The most distinctive residue of this site is a tryptophan, a broad, flat aromatic side chain exposed on a target helix. Greasy residues lie around it, and several positively charged arginines and lysines stand at the edges. A good partner has to satisfy both: oily surface for the middle, and suitable polar or charged groups for the rim. The target is a transposase family protein from Mycobacteriales, and the stretch used here may be only one of its domains.

Target sequence: MKPTGNLVADTICRTAEIGLAITGAADAGPLTIIEATPVAVIGVCPDCGQPGKLRDHTTRQLVDLPVVGFPTRLHVKVPRFRCTAASCKRKIFQESLTCADDGSKLTYRVTRWILQRLAIDRMSVSATAKALG

The binder is a minibinder, a small designed protein of 80 residues.

Starting binder sequence: SRARIRSVQEAHRMTKRAAELMLAMPDEGPGGNRELVRFLRRTQAILAGKMEDAAEAGDRELFDLIRSYYEELEEMVEAQ

Folding the sequences together gives this model.
């Protein structure tokens, strides 16, 4: 992997729309792997609201929309933090992503894409949201 | 219609691809492929509704296609 032209890659993949900045890419044959980081990092404990101390990173893998027709998997380097508040019971927390629910393997936009194709006969946005629940 | 068939085909292709990619990812908790099964089951529920719509419209080709996709997803769920 070679760090080149993040602006170009981010434009082609529309990753700014999902809060990610591309740091690398790989051709894995039938699959494109995109390495990315969150554009914004908040780093506050979800339980107590205090800033955490950076501890390490973990890679979160997500299925996203294809790039140039090839299936695409995101490898997002996500910071993890230690909560330092003495009265807070949380010890470690991971930065949440705006592009997917915590623990999910799918981005919101790939899920939305599938639904739109299934609902081509004009389901309303509200009815569509209910169906997904 | 041909537009509806094409849209359903595109959605199914993406659904299968997403499921395959999810299967290749490490499991991070007890219960194994719980998110994958939920994704497939929710997709099946939508397909079942579209199957009923196709039957009411008398569109046998679309009905048969959606039914076959539903069954493919069922096999994937059962393999978990």
């Amino acid at each position: 992997m070679k760090p080149t032209g993040n602006l170009v890659a981010d434009t082609i993949c529309r990753t700014a729309e999902i809060g990610l900045a591309i740091t690398g890419a790989a051709d894995a044959g039938p699959l494109t792997i995109i390495e990315a980081t969150p554009v914004a990092v908040i780093g506050v404990c979800p339980d107590c609201g205090q800033p955490g101390k950076l501890r390490d990173h973990t890679t979160r893998q997500l299925v996203d929309l294809p790039v140039v027709g090839f299936p695409t998997r995101l490898h997002v380097k996500v910071p993890r933090f230690r909560c330092t508040a003495a009265s807070c019971k949380r010890k470690i927390f991971q930065e949440s992503l705006t592009c997917a629910d915590d623990g999910s393997k799918l981005t919101y936009r790939v899920t939305r894409w599938i639904l739109q194709r299934l609902a081509i006969d004009r389901m309303s946005v509200s009815a569509t949201a209910k169906a997904l629940g | 219609s041909r537009a509806r068939i094409r849209s359903v085909q595109e959605a199914h292709r993406m659904t299968k691809r997403a499921a395959e990619l999810m299967l290749a990812m490490p499991d991070e908790g007890p219960g194994g492929n719980r998110e994958l099964v939920r994704f497939l089951r929710r997709t099946q529920a939508i397909l079942a509704g579209k199957m009923e719509d196709a039957a009411e419209a008398g569109d046998r080709e679309l009905f048969d296609l959606i039914r076959s996709y539903y069954e493919e997803l069922e096999e994937m769920v059962e393999a978990q």

The tryptophan is Trp113 of the target. It shares its helix with Val110, Thr111, Ile114, Leu115, Arg117 and Leu118. Beside this helix are strand residues, among them Leu31, Val63 and Arg73, and loops that carry Pro66, Pro71, Ser104, Lys105 and Leu106. The binder meets this surface with its first helix, its second helix and the loop between them. In the starting model, binder Met14 sits against Trp113, Pro66, Val110 and Ile114, while binder Glu10 forms a salt bridge with target Arg117.

Structures and outcomes here are computed, not measured: each verdict on binding is inferred from how a structure prediction model rated the modelled interface. Whether any of these designs binds in reality is unknown. Each variant is compared with the baseline, the best design at that point, and replaces it only if it is predicted to be better. It is worth guessing each outcome as soon as the mutation is named.

The first variant carries Phe39Tyr, on the binder's second helix. Phe39 lies against target Leu106 and Ile114, and tyrosine keeps the aromatic ring but adds a hydroxyl. The predicted outcome for binding is a decline, and a large one, so the baseline stays. The model does not settle on a reliable placement for the variant, which leaves no new contacts to read. A likely reason is that the hydroxyl brings polarity to a spot lined by two greasy side chains.

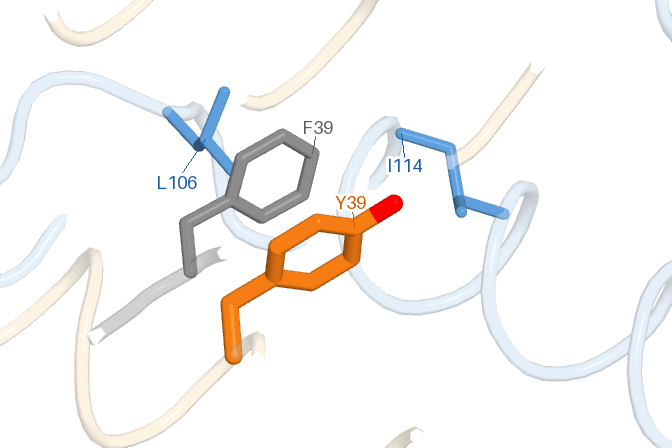
Binder Phe39Tyr, with the old side chain in gray, the new one in orange and target residues Leu106 and Ile114 in blue. Throughout, dashed lines are the polar contacts of just the one model drawn; the discussion ignores those that don't recur across predictions.

The next variant combines Arg4Met + Ala18Met + Met25Trp + Asp27Trp. Arg4 and Ala18, on the first helix, make only glancing contact, with target Ile120 and Asp121 and with Val63 and Leu106 respectively. Met25, in the loop, covers Gln61, Leu62, Val63, Arg73 and Lys105, and its neighbor Asp27 forms a salt bridge with Lys105. Per the model, the combination probably lowers affinity for the target by a wide margin, and the baseline is kept. The variant's position on the target is uncertain. Losing the negative charge that faces Lys105 may contribute, but four changes made together cannot be told apart.

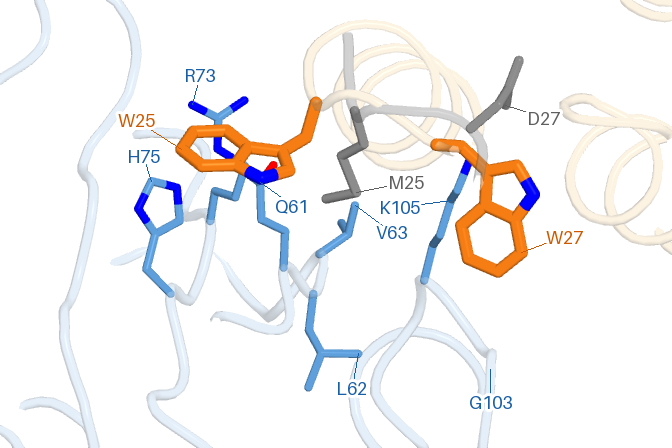
Binder Met25Trp and Asp27Trp laid onto the baseline's pose, near target residues Gln61, Leu62, Val63, Arg73 and Lys105.

Leu21Phe comes next, on the first helix, where Leu21 rests on target Val63. The mutation swaps a compact greasy side chain for a larger aromatic one. The predicted change in binding is a decrease, again large, and the baseline does not move. No dependable arrangement of the complex emerges. Since phenylalanine is just as greasy, size is the more likely problem: the space near Val63 may not accept a ring.

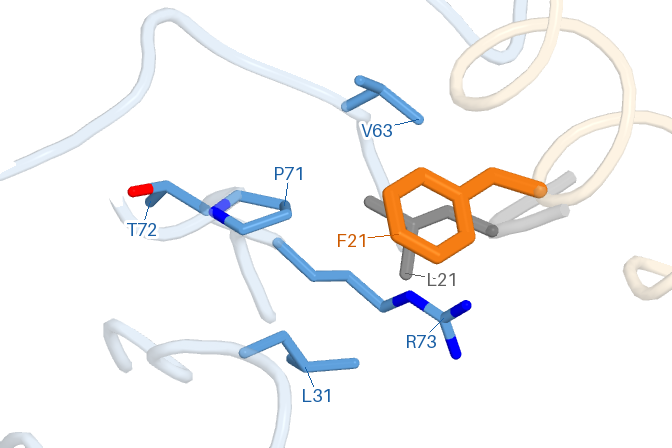
Binder Leu21Phe beside target residues Leu31, Val63, Pro71, Thr72 and Arg73.

Glu10Met changes the first-helix residue that forms the salt bridge with target Arg117. Methionine is similar in length but has no charge. The computed affinity flag reads down, strongly, and the baseline remains. The model cannot place this variant with confidence. The natural inference is that the uncharged side chain gives Arg117 no partner for its positive charge.

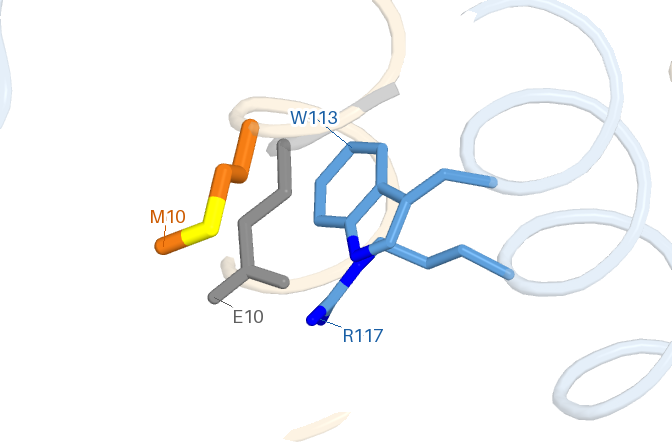
Binder Glu10Met, facing target residues Trp113 and Arg117.

Asp53Asn falls on the second helix, at a residue with no steady contact to the target. The two side chains are nearly the same size, but asparagine is neutral where aspartate is negative. The mutation is made, and the predicted outcome for binding is a large decline, so the baseline holds. The modelled complex is too uncertain to yield contacts. The starting contacts do not explain why a residue that touches nothing steadily should matter this much.

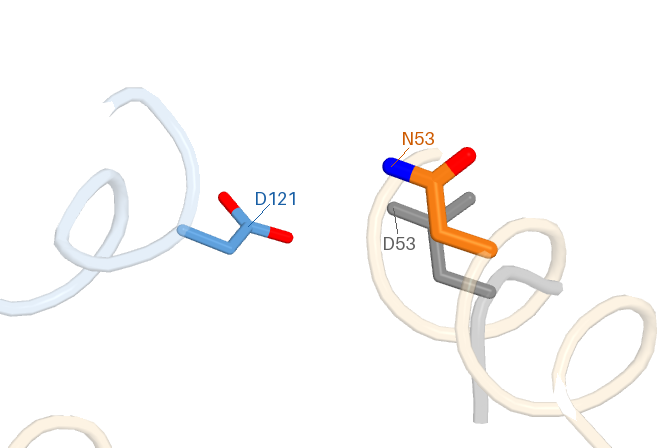
Binder Asp53Asn, with target residue Asp121 nearby.

Four mutations arrive together in Ala11Gly + Leu21Tyr + Asp27Lys + Lys50Tyr. On the first helix, Ala11 lies against target Arg117 and Leu118, and Leu21 against Val63. Asp27 in the loop holds its salt bridge with Lys105, and Lys50 on the second helix just grazes Leu118 and Ala119. Per the model, this set probably lowers affinity for the target, and by a lot. The baseline is unchanged, and the variant finds no trustworthy pose. Asp27Lys sets a positive charge near the positive Lys105, which plausibly hurts, though nothing here isolates it from the other three.

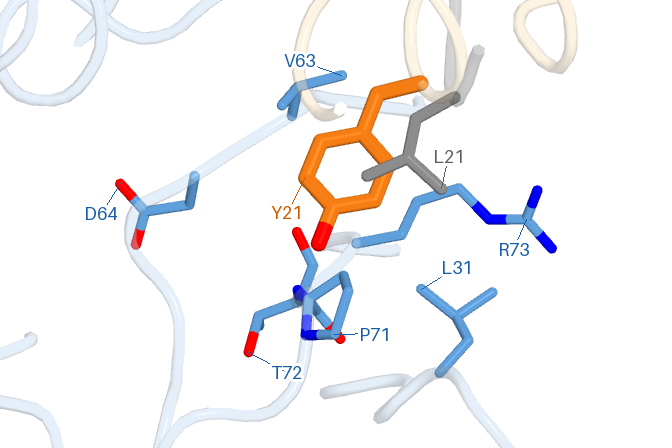
Binder Leu21Tyr laid onto the baseline's pose, around target residues Leu31, Val63, Asp64, Pro71, Thr72 and Arg73.

Glu35Asp keeps the charge and shortens the side chain. Glu35, on the second helix, hydrogen-bonds to target Ser104 and, through its side chain, to the backbone of Lys105, while also lying against both residues. The predicted binding change is a decrease, a large one, and the baseline stands. The model offers no firm placement for the aspartate version. With charge preserved, length is the likely culprit: the shorter side chain may not reach the same partners.

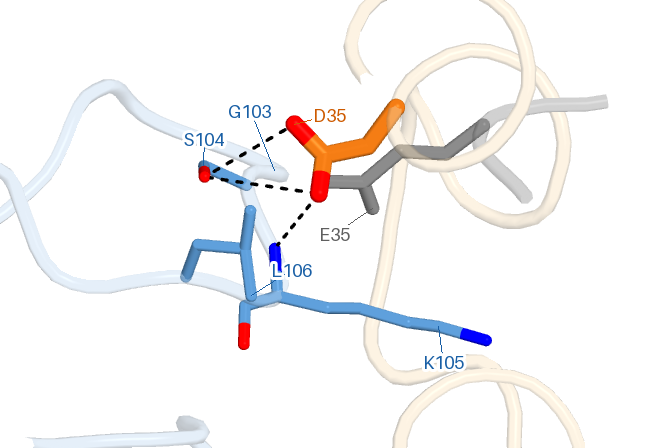
Binder Glu35Asp, next to target residues Gly103, Ser104, Lys105 and Leu106.

Met22Glu changes a first-helix residue that covers target Lys105 and Leu106. A reader might expect the new negative charge to pair with the lysine. The affinity flag, as computed, points sharply down, and the baseline survives. No confident contacts can be listed for Glu22. One plausible reason is that a charged group sits poorly against Leu106, whatever it might offer Lys105.

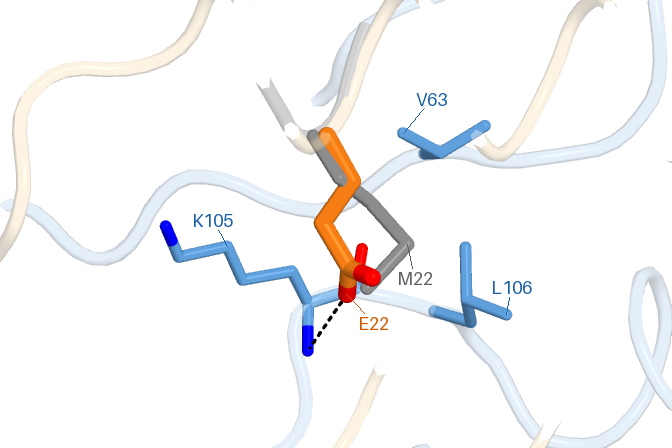
Binder Met22Glu, close to target residues Val63, Lys105 and Leu106.

Ala11Lys puts a long, positively charged side chain where a very small one lies against target Arg117 and Leu118. The predicted outcome for binding is a decline, and a severe one, leaving the baseline in place. The variant's fit against the target stays unresolved. Repulsion between the new lysine and Arg117 is a reasonable inference, with the added bulk perhaps making matters worse.

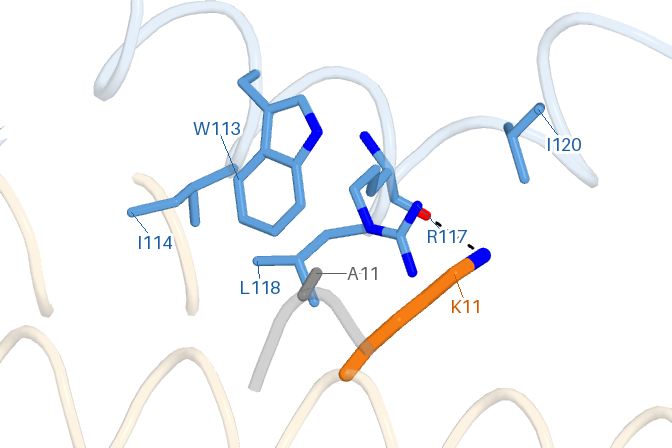
Binder Ala11Lys, among target residues Trp113, Ile114, Arg117, Leu118 and Ile120.

Phe39Ser returns to the second-helix position that meets target Leu106 and Ile114, this time replacing the ring with a small polar side chain. Per the model, the mutation probably lowers affinity for the target substantially, and the baseline is retained. Again the prediction gives no secure view of the new residue. Serine has a hydroxyl, like the tyrosine tried earlier, and lacks the greasy bulk as well, so a poor match to two oily neighbors is the likely reason.

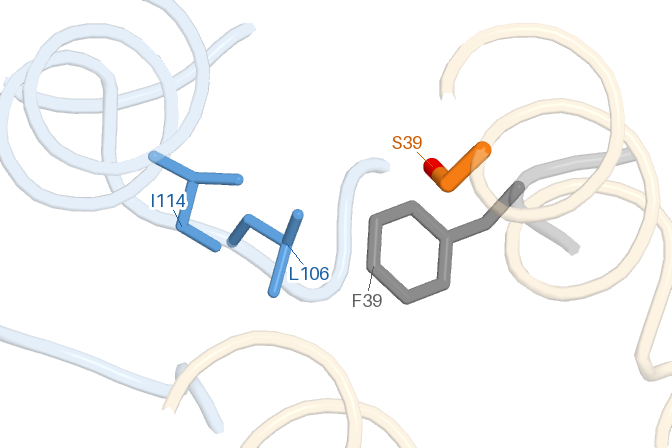
Binder Phe39Ser, opposite target residues Leu106 and Ile114.

Leu21Lys tests the residue resting on target Val63 with a positive charge. The predicted binding change is a decrease, and a large one, with the baseline carried on as before. The model commits to no clear pose. A charged group probably suits the greasy surface around Val63 badly. Taken with the phenylalanine result, this suggests a position that is demanding about both polarity and size.

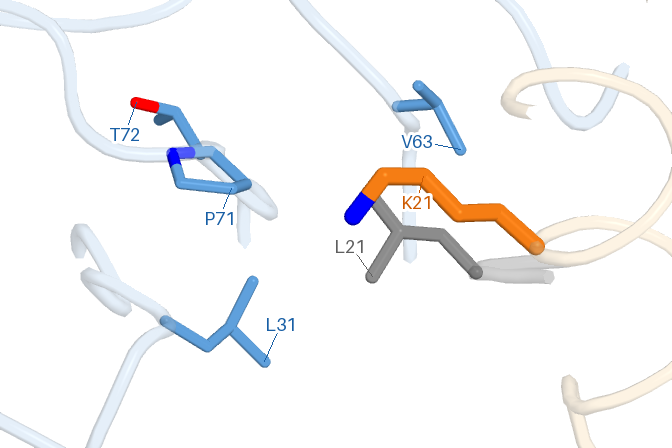
Binder Leu21Lys near target residues Leu31, Val63, Pro71 and Thr72.

Glu10Asn + Ala11Leu + Met14Thr + Arg17Ile changes four first-helix residues. Glu10 pairs with target Arg117, Ala11 lies on Arg117 and Leu118, Met14 covers Pro66, Val110, Trp113 and Ile114, and Arg17 rests on Pro71. Computed affinity is flagged down, by a wide margin, and the baseline persists. No reliable contacts replace the old ones. The set removes the charge facing Arg117 and much of the greasy cover over Trp113, either of which could hurt, but the share of each mutation is unknown.

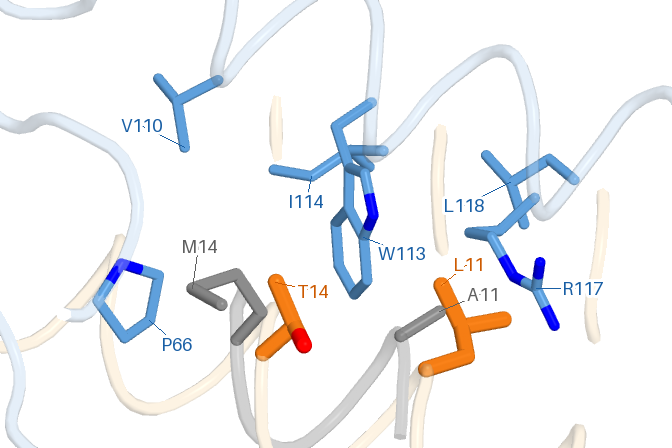
Binder Met14Thr and Ala11Leu, around target residues Pro66, Val110, Trp113, Ile114, Arg117 and Leu118.

Lys50His is a single mutation on the second helix. Lys50 makes only slight contact with target Leu118 and Ala119. The predicted outcome for binding is an improvement, and a large one, so the baseline now carries His50. The histidine side chain hydrogen-bonds to the backbone of Leu118 and lies against Arg122. Elsewhere, binder Ser7 and Arg42 gain hydrogen bonds to the backbones of Arg117 and Ala131, and Thr43 reaches Leu118, while Glu10 loses its salt bridge with Arg117 and Met14 its contact with Val110. A likely contribution is the removal of lysine's positive charge from the neighborhood of the positive Arg122.

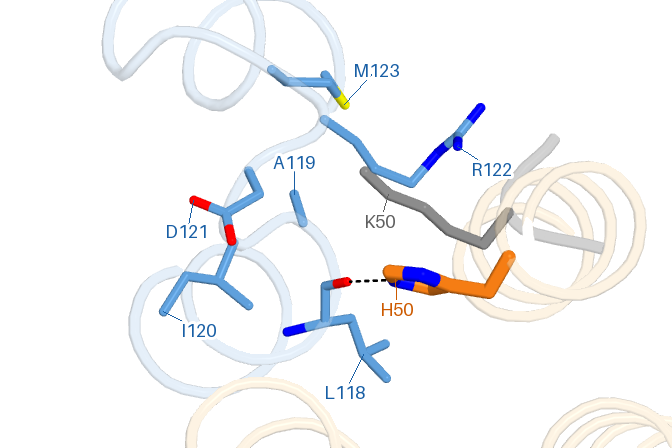
Binder Lys50His, with target residues Leu118, Ala119, Ile120, Asp121, Arg122 and Met123.

Thr43Val is made on this new baseline. Thr43, also on the second helix, lies against target Leu118, and valine has a similar shape without the hydroxyl. Per the model, the mutation probably boosts affinity for the target, a plain gain, and Val43 joins His50 in the baseline. Val43 still lies on Leu118. The Glu10 salt bridge with Arg117 and the Met14 contact with Val110 return, while Arg4 gives up Ile120 and Ile46 gives up Ala119. The simplest inference is that a fully greasy side chain suits Leu118 better than a partly polar one.

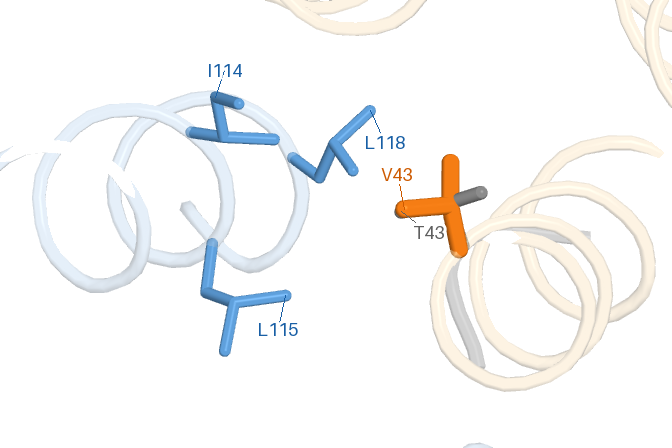
Binder Thr43Val, against target residues Ile114, Leu115 and Leu118.

Ala24Gln + Glu28Val + Glu35Asp + Leu47Phe is the next set. Ala24 on the first helix and Glu28 in the loop have no steady target contact, and Leu47 on the second helix only brushes Leu118. Glu35 keeps its hydrogen bonds to Ser104 and the Lys105 backbone. The predicted binding change is a decrease, and it is large, so the baseline is not replaced. The variant has no settled pose. Glu35Asp, predicted to be harmful alone in the starting design, is a plausible contributor here, but the other three cannot be cleared.

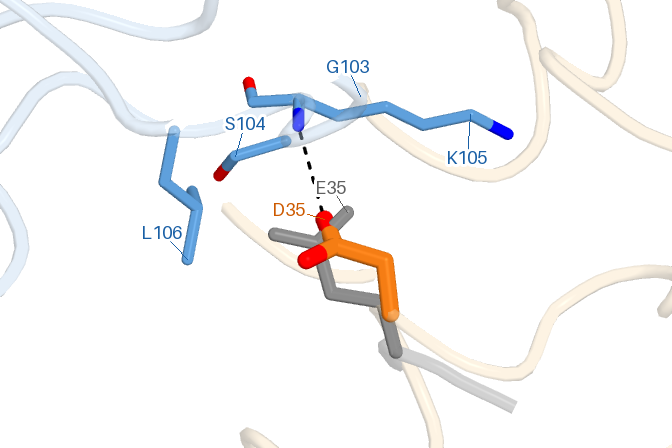
Binder Glu35Asp in the four-mutation variant, by target residues Gly103, Ser104, Lys105 and Leu106.

Arg4Ala + Arg17Gln + Ala18Val + Met22Tyr are all on the first helix. In the current baseline Arg4 forms a salt bridge with target Asp121, Arg17 rests on Pro71, Ala18 lightly meets Val63 and Leu106, and Met22 covers Lys105 and Leu106. The affinity flag is computed as up, a plain improvement, and all four mutations enter the baseline. Ala4 has no steady contact, Gln17 stays on Pro71, Val18 now lies on Val63 and Ile114, and Tyr22 keeps Lys105 and Leu106. Leu21 also gains Pro71, Glu35 gains Leu106 and Phe39 gains Thr111, while Met14 again loses Val110. The larger greasy side chain at position 18 may help, but the gain belongs to the group.

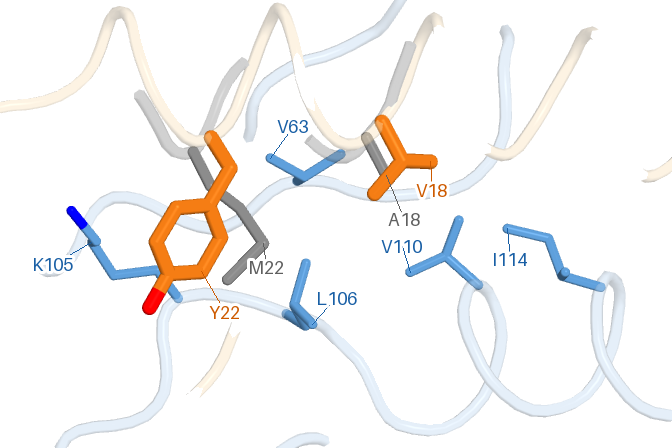
Binder Met22Tyr and Ala18Val, near target residues Val63, Lys105, Leu106, Val110 and Ile114.

Ser7Ala trims a hydroxyl from a first-helix residue that now makes only slight contact with target Arg117. The predicted outcome for binding is essentially no change, and the baseline keeps Ser7. Ala7 makes similarly faint contact with Arg117 and Asp121. With so little contact before or after, a small effect is what one would expect.

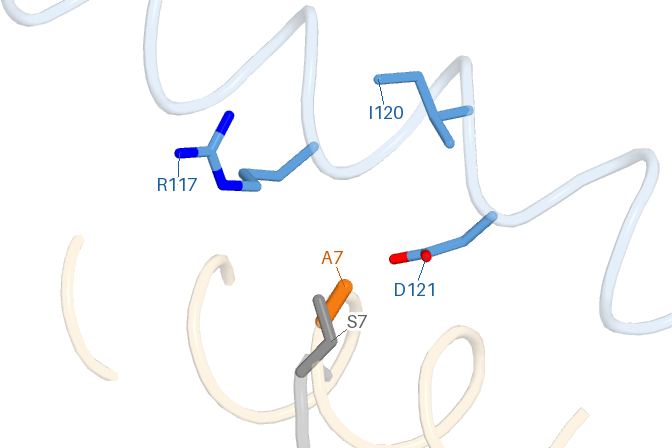
Binder Ser7Ala, by target residues Arg117, Ile120 and Asp121.

Phe39Leu revisits the second-helix position, where Phe39 now lies against target Leu106, Thr111, Ile114 and Leu115. Leucine gives up the ring but stays greasy. Per the model, the mutation probably does not alter affinity for the target to any clear degree, so Phe39 remains in the baseline. Leu39 touches Leu106, Thr111 and Ile114 only lightly. Its greasy character probably makes it tolerable where tyrosine and serine are predicted to fail, even with thinner contact.

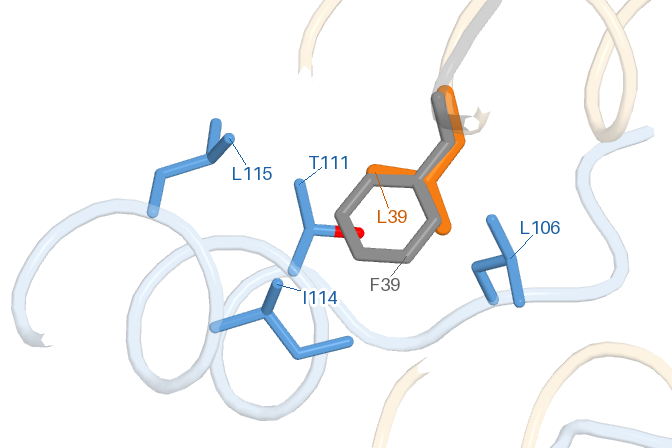
Binder Phe39Leu, facing target residues Leu106, Thr111, Ile114 and Leu115.

His50Ile replaces the histidine whose side chain hydrogen-bonds to the Leu118 backbone. The predicted binding change is none of note, and the baseline retains His50. Ile50 loses that hydrogen bond but lies against Arg122. Elsewhere Ser7 hydrogen-bonds to Arg117, Val8 meets Asp121 and Ile46 meets Leu115. These gains may offset the lost bond. Like histidine, isoleucine also avoids lysine's full positive charge near Arg122.

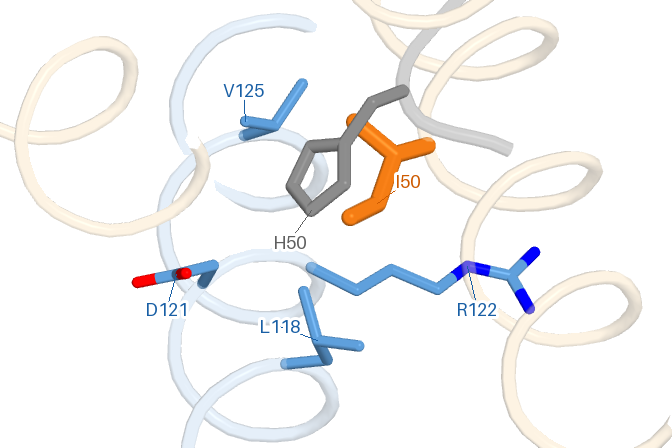
Binder His50Ile, around target residues Leu118, Asp121, Arg122 and Val125.

The best design overall is therefore the baseline that carries Arg4Ala + Arg17Gln + Ala18Val + Met22Tyr + Thr43Val + Lys50His. It is predicted to be far better than the starting design, with a confidently modelled interface.

Final binder sequence: SRAAIRSVQEAHRMTKQVAELYLAMPDEGPGGNRELVRFLRRVQAILAGHMEDAAEAGDRELFDLIRSYYEELEEMVEAQ

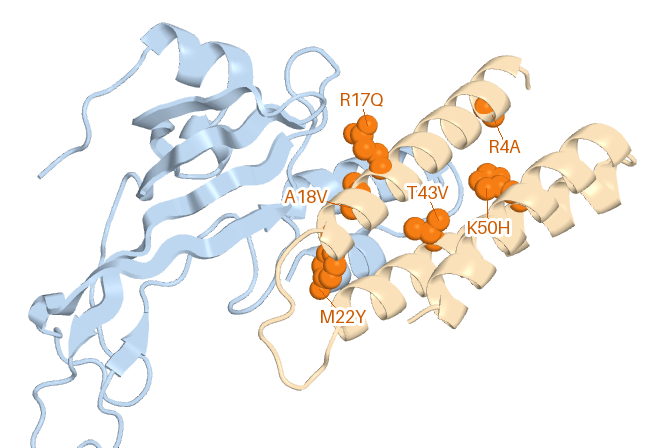
The whole final complex, with the target in pale blue, the binder in pale orange and the side chains that differ from the start as orange spheres.

What the predictions favor for this target is a greasy center with well-chosen polar contacts around it. On the binder's first helix, Met14 covers Trp113, Pro66 and Ile114, Val18 meets Val63 and Ile114, and Leu21 meets Leu31, Val63 and Pro71. Position 21 calls for a compact greasy side chain: phenylalanine and lysine are each predicted to be harmful alone, and tyrosine appears only in a set that declines. On the second helix, position 39 wants a greasy side chain, phenylalanine or leucine, without a hydroxyl. Position 43 favors valine over threonine against Leu118. Position 22 accepts tyrosine within an improving set, but glutamate is predicted to be harmful.

The polar positions are just as particular. Glu35 needs its full length to serve Ser104 and the Lys105 backbone. Glu10 should probably stay negative near Arg117, although in the final model it lies against Trp113 and no longer forms the salt bridge, so its role is less settled. Ala11 is best left small and uncharged; glycine and leucine there were tried only in declining sets. Position 50 favors histidine over lysine, with isoleucine about as good as histidine. Asp53 should stay too: it forms a salt bridge with Arg122 in the final model, which may bear on its sensitivity, though the starting contacts do not show it.

What to avoid is extra positive charge near Arg117, and probably near Lys105 and Arg122, along with polar groups facing Leu106 and Ile114 and oversized side chains at position 21. The loop residues Met25 and Asp27 are safest left alone, since they were changed only in sets predicted to bind far worse, and their separate contributions remain unknown.